Student: Which surface of the target does this nanobody cover? The target is NADH dehydrogenase [ubiquinone] 1 alpha subcomplex subunit 5.

Target sequence: MAGLLKKTTGLVGLAVCESPHKRLRILYTKILHVVQQMPKSAAYRKYTEQITNEKLSMVKVESDVKKLEDQLQGGQIEEVILQAENELSWQEK

Starting nanobody: QVKLQESGGGLVQPGGSLRLSCASSVPISSLALMGWYRQAPGKQRELVAGILIGGLIIYADSVKGRFTISRDDAKNTVFLQMNSLTTEDTAVYYCNALEELRGRFIHYWGQGTQVTVSS

This is the structural model for those sequences.
């Protein structure tokens, strides 16, 4: 019973990520949209597009959350979501 | 105005490990990206690893699983832990930082540190 309260990594605001694939697709798509407004010569755009496309591709093909976590190498899926949220927040400042 | 100083390079046998450091003259928490590139003789400079300001990390396919990039904001330093080295990893390794100023991005490069993997 105690483990059920920790499914969301203890980050109460992130407990609503019942559909991590859907959330990640939304976040990565938004990140791509923002950086595509930058000059093509900007390195930040290049690397952000590269890593974001790679991660989005994994989200689209890997249906098992645990395997997806291993492929993304960002910790628990909720931590991966937080990293994407932080990047997008910085971009939109 | 951002100055980068690499250290930790050297000669190591195949299978060995090295840890590179890159010290920044400014807070690394203000830099859009910090990363490591390498250039082998006769080859183009290539990305090895990078860490974005929000925490997203990218690795070149050739180093995934063997190299780990990390940062220590208190020390203004980015690290590259290199394990399971092979002769193909022999190169000059360069630290790179990307500063964002009012919508523009400025690259800064270190002087480079030689990594040689040889029997």
């Amino acid at each position: 019973m105690a483990g059920l309260l920790k499914k969301t990594t203890g980050l109460v605001g992130l407990a609503v990520c019942e559909s991590p694939h859907k959330r990640l697709r939304i976040l990565y798509t938004k990140i791509l949209h923002v950086v595509q407004q930058m000059p093509k010569s900007a390195a930040y755009r290049k690397y952000t597009e590269q890593i974001t496309n790679e991660k989005l591709s994994m989200v689209k093909v890997e249906s098992d959350v645990k395997k997806l976590e291993d492929q993304l190498q960002g910790g628990q899926i909720e931590e991966v979501i937080l990293q994407a949220e932080n990047e997008l927040s910085w971009q939109e400042k | 105005q951002v100055k980068l100083q690499e250290s930790g390079g050297g000669l190591v046998q195949p299978g060995g490990s090295l840890r590179l450091s890159c010290a920044s003259s400014v807070p690394i928490s203000s830099l859009a990206l910090m990363g490591w590139y390498r250039q082998a003789p006769g080859k183009q400079r290539e990305l090895v690893a990078g860490i974005l300001i929000g925490g997203l990390i990218i690795y070149a396919d050739s180093v995934k699983g063997r190299f780990t990039i990390s940062r220590d904001d208190a020390k203004n330093t980015v690290f590259l832990q290199m394990n399971s080295l092979t002769t193909e990893d022999t190169a000059v390794y360069y630290c790179n930082a990307l500063e964002e100023l009012r919508g523009r991005f400025i690259h800064y490069w270190g002087q480079g540190t030689q990594v040689t993997v040889s029997s």

Tutor: A mostly helical face, with the target's Tyr44, Tyr47, Ile51 and Trp90 lying among charged residues such as Glu54, Lys55 and Glu87. Numbering runs sequentially along each chain, without an antibody scheme. Every structure and outcome here is computed, and none has been checked by experiment. Each variant is built on and compared with the best design so far, the incumbent.

Student: What does Leu33Ile + Ile58Tyr do to the nanobody? Leu33 in CDR1 rests on target Tyr47, and Ile58 in CDR2 on target Gln50 and Ile51.

Tutor: Predicted affinity is essentially unchanged, so the starting design stays. Ile33 adds target Tyr44, while Tyr58 keeps only Ile51. Elsewhere, binder Ile57 gains a backbone hydrogen bond to target Lys55, but binder Tyr37 and Phe105 lose some packing. Gains and losses may cancel.

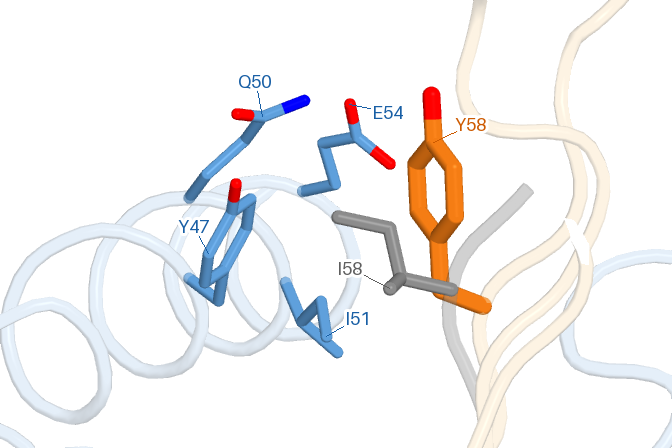
Ile58Tyr near target Tyr47, Gln50 and Ile51, with the old side chain gray, the new one orange and target residues blue. In every panel, a dashed line is a polar contact in that particular model; the text follows the consensus of the predictions, so the two can differ.

Student: And Ile53Val + Leu56Ala, both in CDR2? Ile53 lies against target Trp90, and Leu56 against Lys55, Gln83 and Glu87.

Tutor: This is a far better predicted binder and becomes the incumbent. Val53 keeps Trp90, while Ala56 only grazes Lys55 and Gln83. Binder Tyr37 loses its hydrogen bond and packing with target Tyr47, but binder Asp61 no longer sits near the like-charged target Glu54. Reduced repulsion or an easier loop fit might help, though neither substitution can be credited alone.

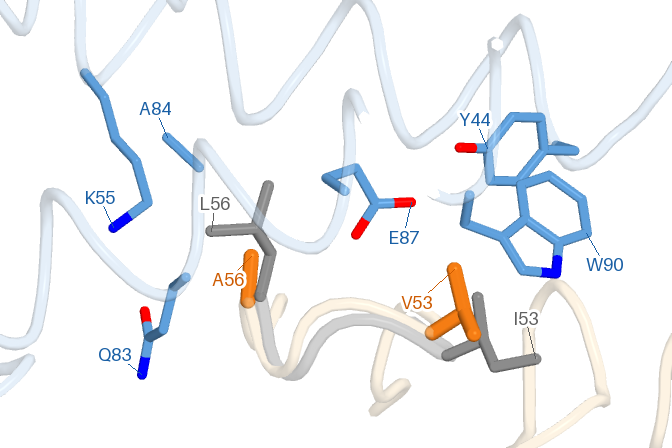
Ile53Val and Leu56Ala near target Lys55, Gln83, Glu87 and Trp90.

Student: What about Leu52Pro + Phe105Trp? Leu52 in CDR2 contacts target Tyr44, Thr48 and Glu87; Phe105 in CDR3 contacts Met38 and Tyr44.

Tutor: It is far inferior by the score, and the model cannot place it reliably. Proline may distort CDR2, or tryptophan may crowd the space beside Tyr44.

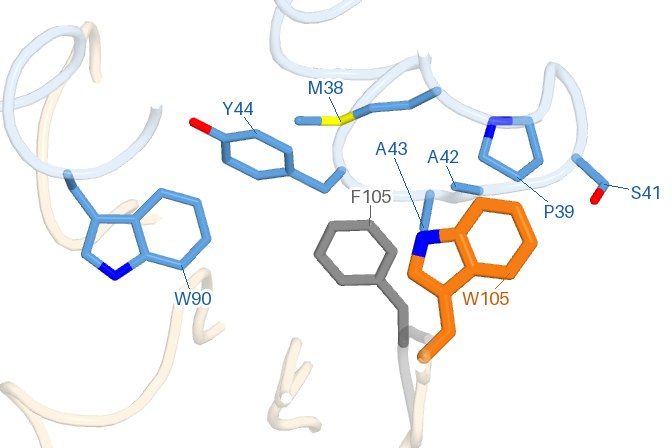
Phe105Trp, overlaid on the incumbent's pose, near target Met38, Tyr44 and Trp90.

Student: How does Ser30Arg + Leu52Ile fare? Ser30 in CDR1 just brushes target Trp90, and Leu52 has the same partners as before.

Tutor: Predicted affinity is much lower. Arg30 remains at the edge of Trp90. Ile52 keeps Tyr44 and reaches Tyr47, but gives up Thr48 and Glu87. Isoleucine branches closer to the backbone than leucine, which may suit this spot less well.

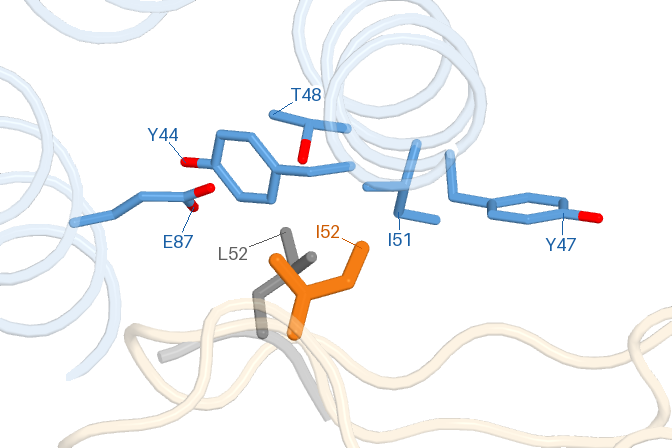
Leu52Ile near target Tyr44, Tyr47, Thr48 and Glu87.

Student: Take Ser30Thr + Ala32Met. Ser30 skims target Trp90, while Ala32, also in CDR1, sits against Tyr44 and Trp90.

Tutor: By the model, it is much less likely to bind, and no dependable pose emerges. The space by those rings may fit a methyl group but not methionine.

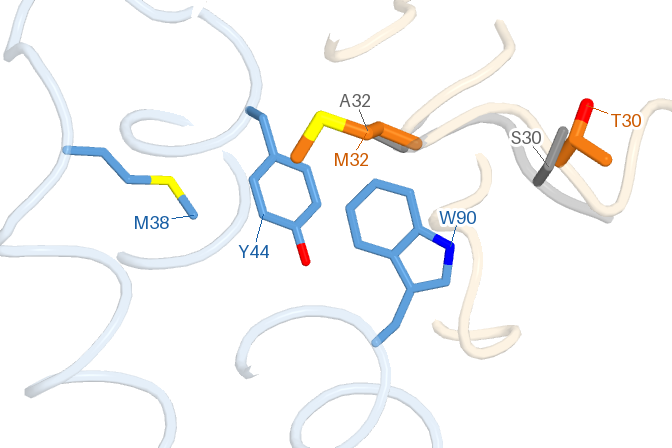
Ser30Thr and Ala32Met near target Met38, Tyr44 and Trp90.

Student: What comes of Leu52Ile + Val53Leu, changing the residue on target Tyr44, Thr48 and Glu87 and its neighbour on Trp90?

Tutor: A far poorer predicted binder, with an uncertain placement. Both side chains stay hydrophobic, so shape is the likelier problem.

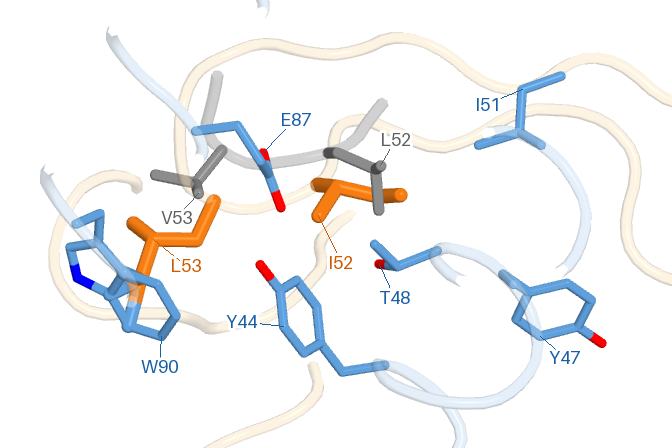
Leu52Ile and Val53Leu near target Tyr44, Thr48, Glu87 and Trp90.

Student: And Val53Pro + Gly54Glu? Val53 touches target Trp90, and the Gly54 backbone hydrogen-bonds to target Glu87.

Tutor: Predicted affinity falls sharply, and the pose is unresolved. Glu54 on the binder could bring a negative charge up against target Glu87, and proline could restrict the loop.

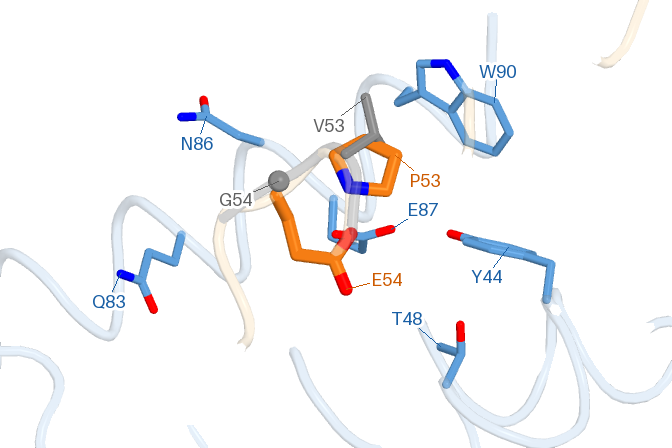
Val53Pro and Gly54Glu, overlaid on the incumbent's pose, near target Glu87 and Trp90.

Student: How about Leu52Ile + Ile58Met? Leu52 meets target Tyr44, Thr48 and Glu87, and Ile58 now lies on Tyr47 and Gln50.

Tutor: By the score, it is markedly inferior. Ile52 trades Glu87 for Ile51, Met58 trades Gln50 for Ile51, and binder Glu100 loses a salt bridge to target Lys93. Both Ile52 variants with a usable pose lose that residue's Glu87 contact, which may matter.

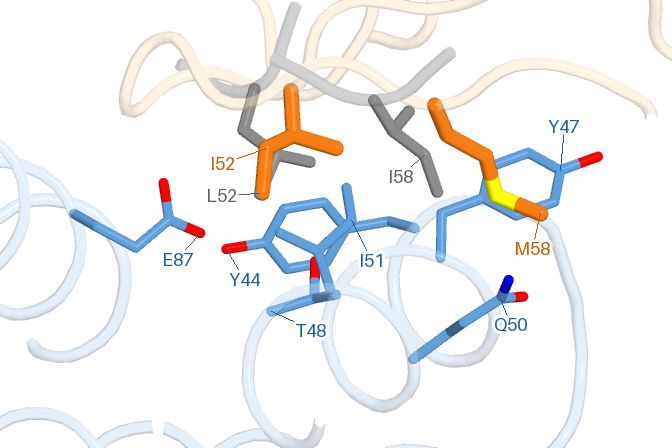
Leu52Ile and Ile58Met near target Tyr47, Gln50, Ile51 and Glu87.

Student: What happens with Gly54Pro + Leu98Trp? Gly54 bonds to target Glu87, and Leu98 in CDR3 nestles against Ala43 and Tyr44.

Tutor: The model rates it far less likely to bind and settles on no clear pose. Proline has no backbone NH to offer Glu87, and tryptophan may be too bulky beside Ala43.

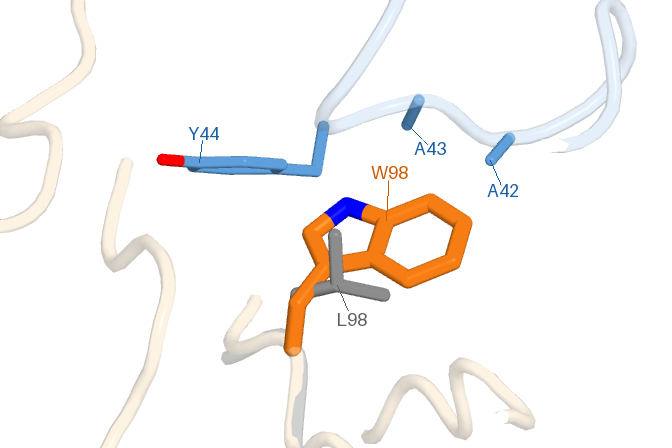
Leu98Trp, overlaid on the incumbent's pose, near target Ala42, Ala43 and Tyr44.

Student: And Leu52Ile + Ala56Lys? Leu52 rests on target Tyr44, Thr48 and Glu87, whereas Ala56 hardly reaches Lys55 and Gln83.

Tutor: It is a much poorer predicted binder, without a trustworthy pose. Lysine might repel target Lys55, but Ile52 could account for the drop by itself.

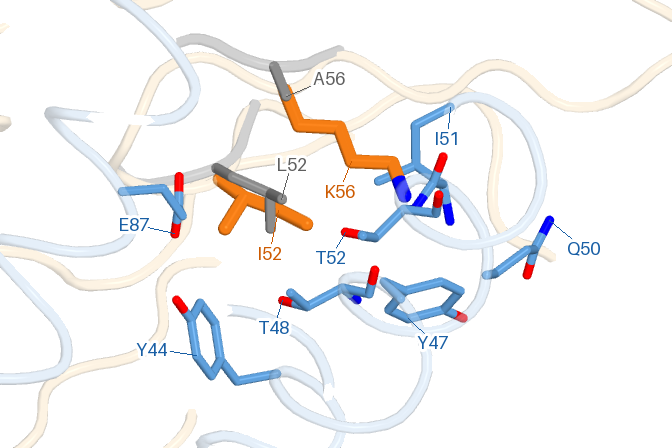
Leu52Ile and Ala56Lys, overlaid on the incumbent's pose, near target Tyr44, Thr48, Ile51 and Glu87.

Student: Consider Ala32Tyr + Leu52Asn. Both old residues touch target Tyr44, with Ala32 also on Trp90 and Leu52 on Thr48 and Glu87.

Tutor: Predicted affinity is far lower, and the arrangement is uncertain. Tyrosine probably overfills the space at 32, while asparagine puts a polar amide where leucine offered nonpolar packing.

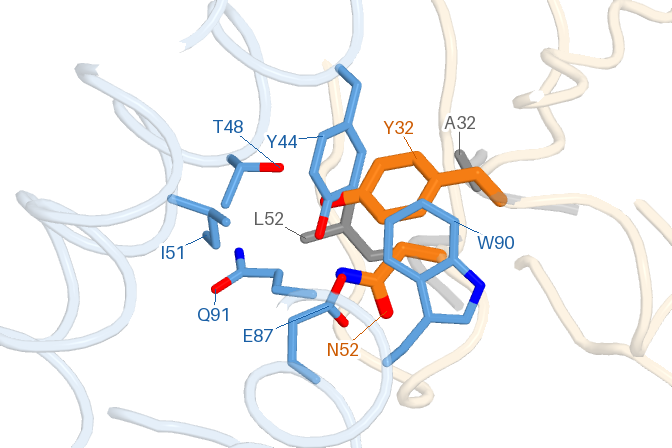
Ala32Tyr and Leu52Asn, overlaid on the incumbent's pose, near target Tyr44, Thr48 and Trp90.

Student: What of Leu52Ile + Ala56Glu, at the Tyr44, Thr48 and Glu87 contact and the light touch on target Lys55 and Gln83?

Tutor: It is greatly inferior by the score and cannot be placed with confidence. Opposite charges at 56 fare similarly, which casts suspicion on the shared Ile52, although both charges could be unwelcome.

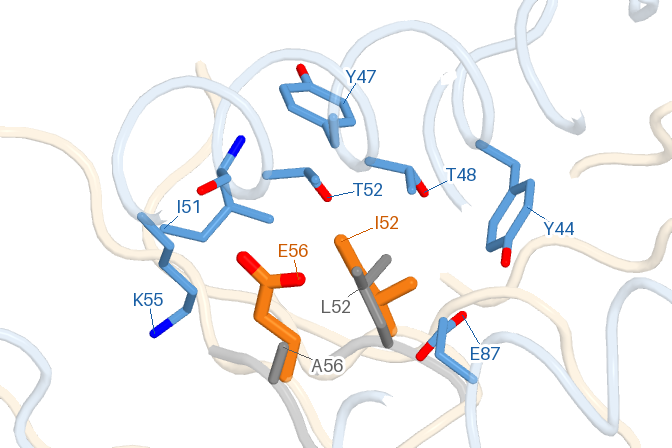
Leu52Ile and Ala56Glu, overlaid on the incumbent's pose, near target Tyr44, Lys55 and Glu87.

Student: And Ala32Asp + Gly54His? Ala32 lies by target Tyr44 and Trp90, and Gly54 has its backbone bond to Glu87.

Tutor: Binding is much less likely, by the model, which finds no reliable pose. Burying aspartate against aromatic rings would be costly, and histidine may not fit where glycine lets the backbone approach Glu87.

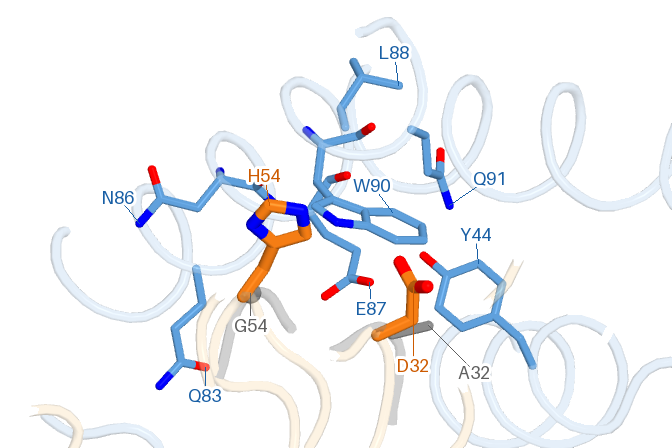
Ala32Asp and Gly54His, overlaid on the incumbent's pose, near target Tyr44, Glu87 and Trp90.

Student: How does Ser30Ile + Ala56Ile fare? Ser30 grazes target Trp90, and Ala56 grazes Lys55 and Gln83.

Tutor: Predicted affinity is higher, making this the new incumbent. Ile30 still only skims Trp90, but Ile56 packs against target Ile51, Lys55 and Gln83, and binder Lys64 regains a salt bridge with target Glu54. Ile56 plausibly adds nonpolar packing with Ile51, which the original leucine did not reach, though its effect is not isolated.

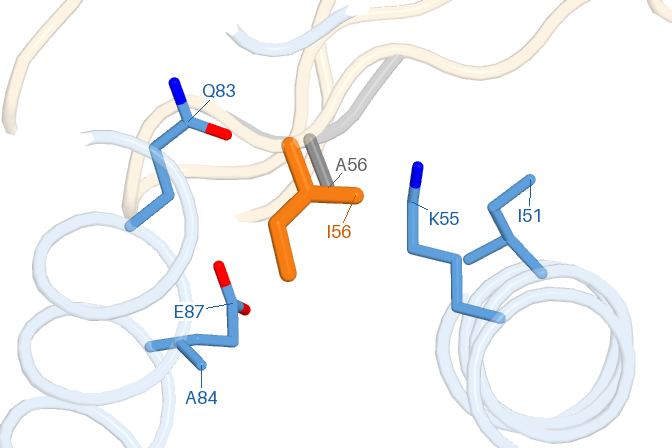
Ala56Ile near target Ile51, Lys55 and Gln83.

Student: What about Leu52Ile + Val53Ile? Leu52 still contacts target Tyr44, Thr48 and Glu87, and Val53 contacts Trp90.

Tutor: It is a far poorer predicted binder, with no convincing pose. Ile52 accompanies a large drop whatever its partner, so it is the likelier cause, but restoring Ile53 may contribute.

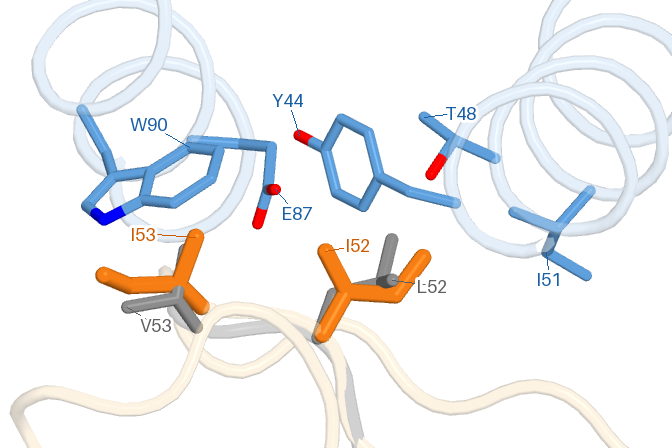
Leu52Ile and Val53Ile, overlaid on the incumbent's pose, near target Tyr44, Glu87 and Trp90.

Student: And Val53Ser + Gly55Met? Val53 sits on target Trp90, while Gly55 in CDR2 lightly touches Gln83 and Glu87.

Tutor: Predicted affinity drops steeply. Ser53 keeps Trp90 and hydrogen-bonds to Glu87 through both backbone and side chain, while Met55 stays peripheral. These contacts do not explain the drop; perhaps the loop needs glycine's flexibility, or Trp90 a more hydrophobic partner.

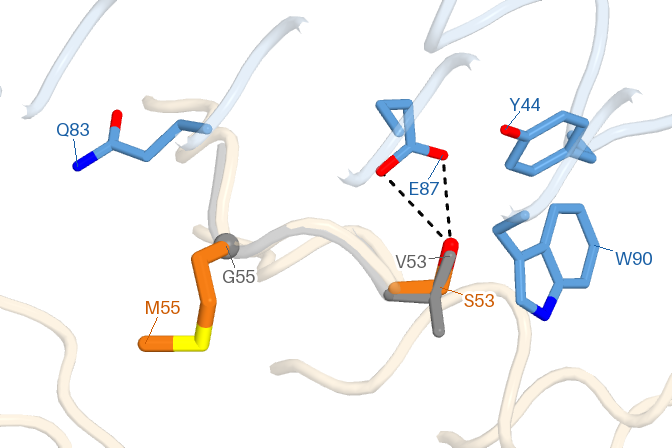
Val53Ser and Gly55Met near target Gln83, Glu87 and Trp90.

Student: What does Gly54Leu + His107Leu do? Gly54 bonds to target Glu87, and His107 in CDR3 just reaches Ala43.

Tutor: The variant is far inferior by the score, and its pose is undetermined. Every replacement of Gly54 comes with a large drop, suggesting little room for a side chain, though each has a companion substitution.

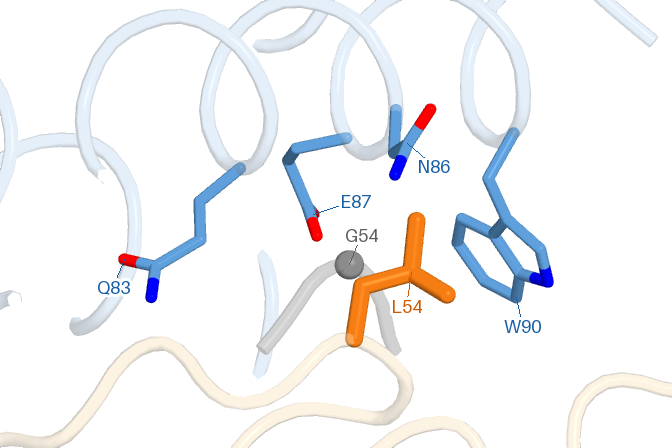
Gly54Leu near target Gln83, Asn86, Glu87 and Trp90.

Student: How about Leu33Ala + Ile56Leu? Leu33 now only brushes target Tyr47, and Ile56 lies against Ile51, Lys55 and Gln83.

Tutor: By the model, it is far less likely to bind, and it lacks a credible pose. Leucine may fit position 56 poorly, consistent with the gain when it was first replaced. Alternatively, Leu33 may support the nanobody's own loops.

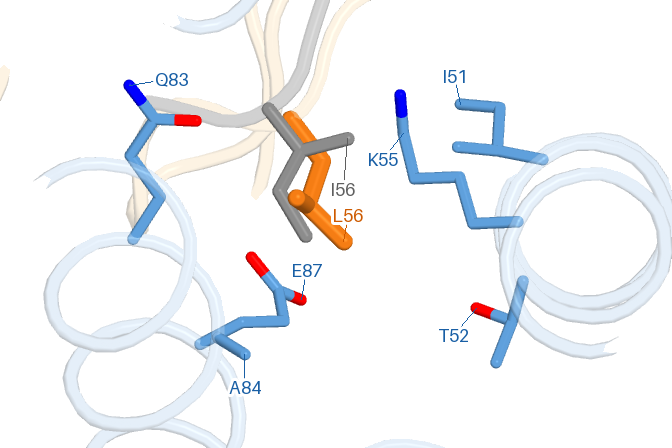
Ile56Leu near target Ile51, Lys55, Gln83 and Glu87.

Student: And Leu98Phe + His107Lys? Leu98 contacts target Ala43 and Tyr44, and His107 skims Ala43.

Tutor: Predicted affinity is lower, so the incumbent stays. Phe98 keeps both contacts and adds Tyr47, while Lys107 remains marginal. Binder Leu33, Leu52 and Ile56 pick up target Tyr44, Ile51 and Ala84, respectively. However, binder Leu47 loses Tyr47, Leu52 loses Tyr44 and Ile56 loses Ile51. The larger ring may shift the interface into a less favorable fit.

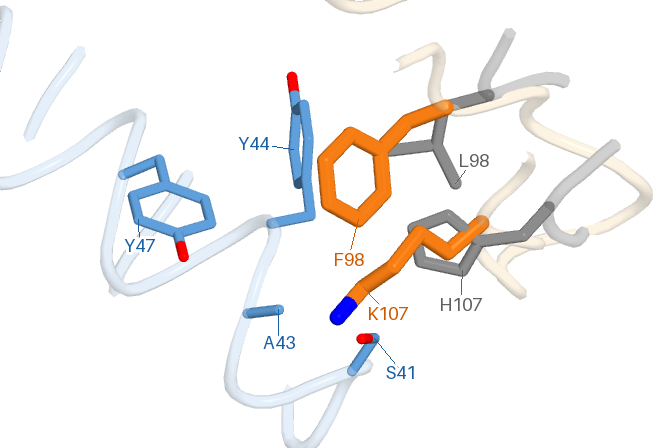
Leu98Phe and His107Lys near target Ala43, Tyr44 and Tyr47.

Student: Which design is best overall?

Tutor: The one carrying Ser30Ile + Ile53Val + Leu56Ile relative to the start. It is a far better predicted binder than the starting nanobody, with a confidently modelled interface.

Final sequence: QVKLQESGGGLVQPGGSLRLSCASSVPISILALMGWYRQAPGKQRELVAGILVGGIIIYADSVKGRFTISRDDAKNTVFLQMNSLTTEDTAVYYCNALEELRGRFIHYWGQGTQVTVSS

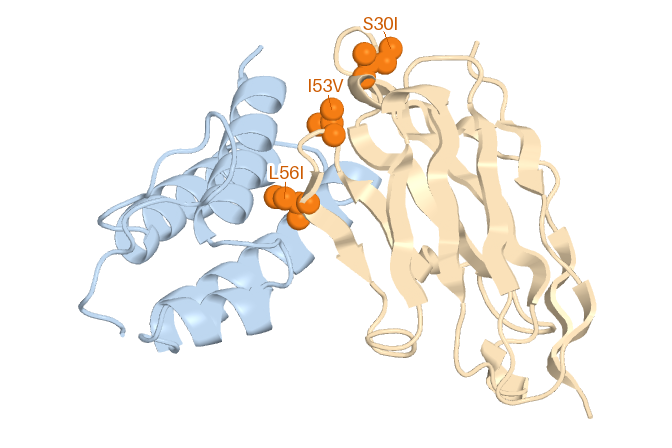
The whole final complex, with the target pale blue, the binder pale orange and side chains that differ from the start as orange spheres.

Student: So what does this target want from a binder?

Tutor: The predictions favor closely fitted, mostly nonpolar side chains around its aromatic residues. Target Tyr44 is covered by binder Ala32, Leu52, Leu98 and Phe105, and target Trp90 by Ala32, Val53, Glu100 and Phe105. Binder Leu47 and Ile58 cover target Tyr47, while Ile56 and Ile58 meet target Ile51. Polar support comes from the Gly54 backbone bond to target Glu87 and the Lys64 salt bridge to target Glu54.

On the binder, that suggests a tiny side chain at 32, leucine at 52, a compact hydrophobe at 53, glycine at 54 and probably 55, and isoleucine at 56. The predictions disfavor bulk or charge at 32, proline in this stretch of CDR2, aromatic rings at 98 and even the modest swap to isoleucine at 52. Because substitutions come in pairs, each preference is an inference, but shape appears to matter more here than simply adding contacts.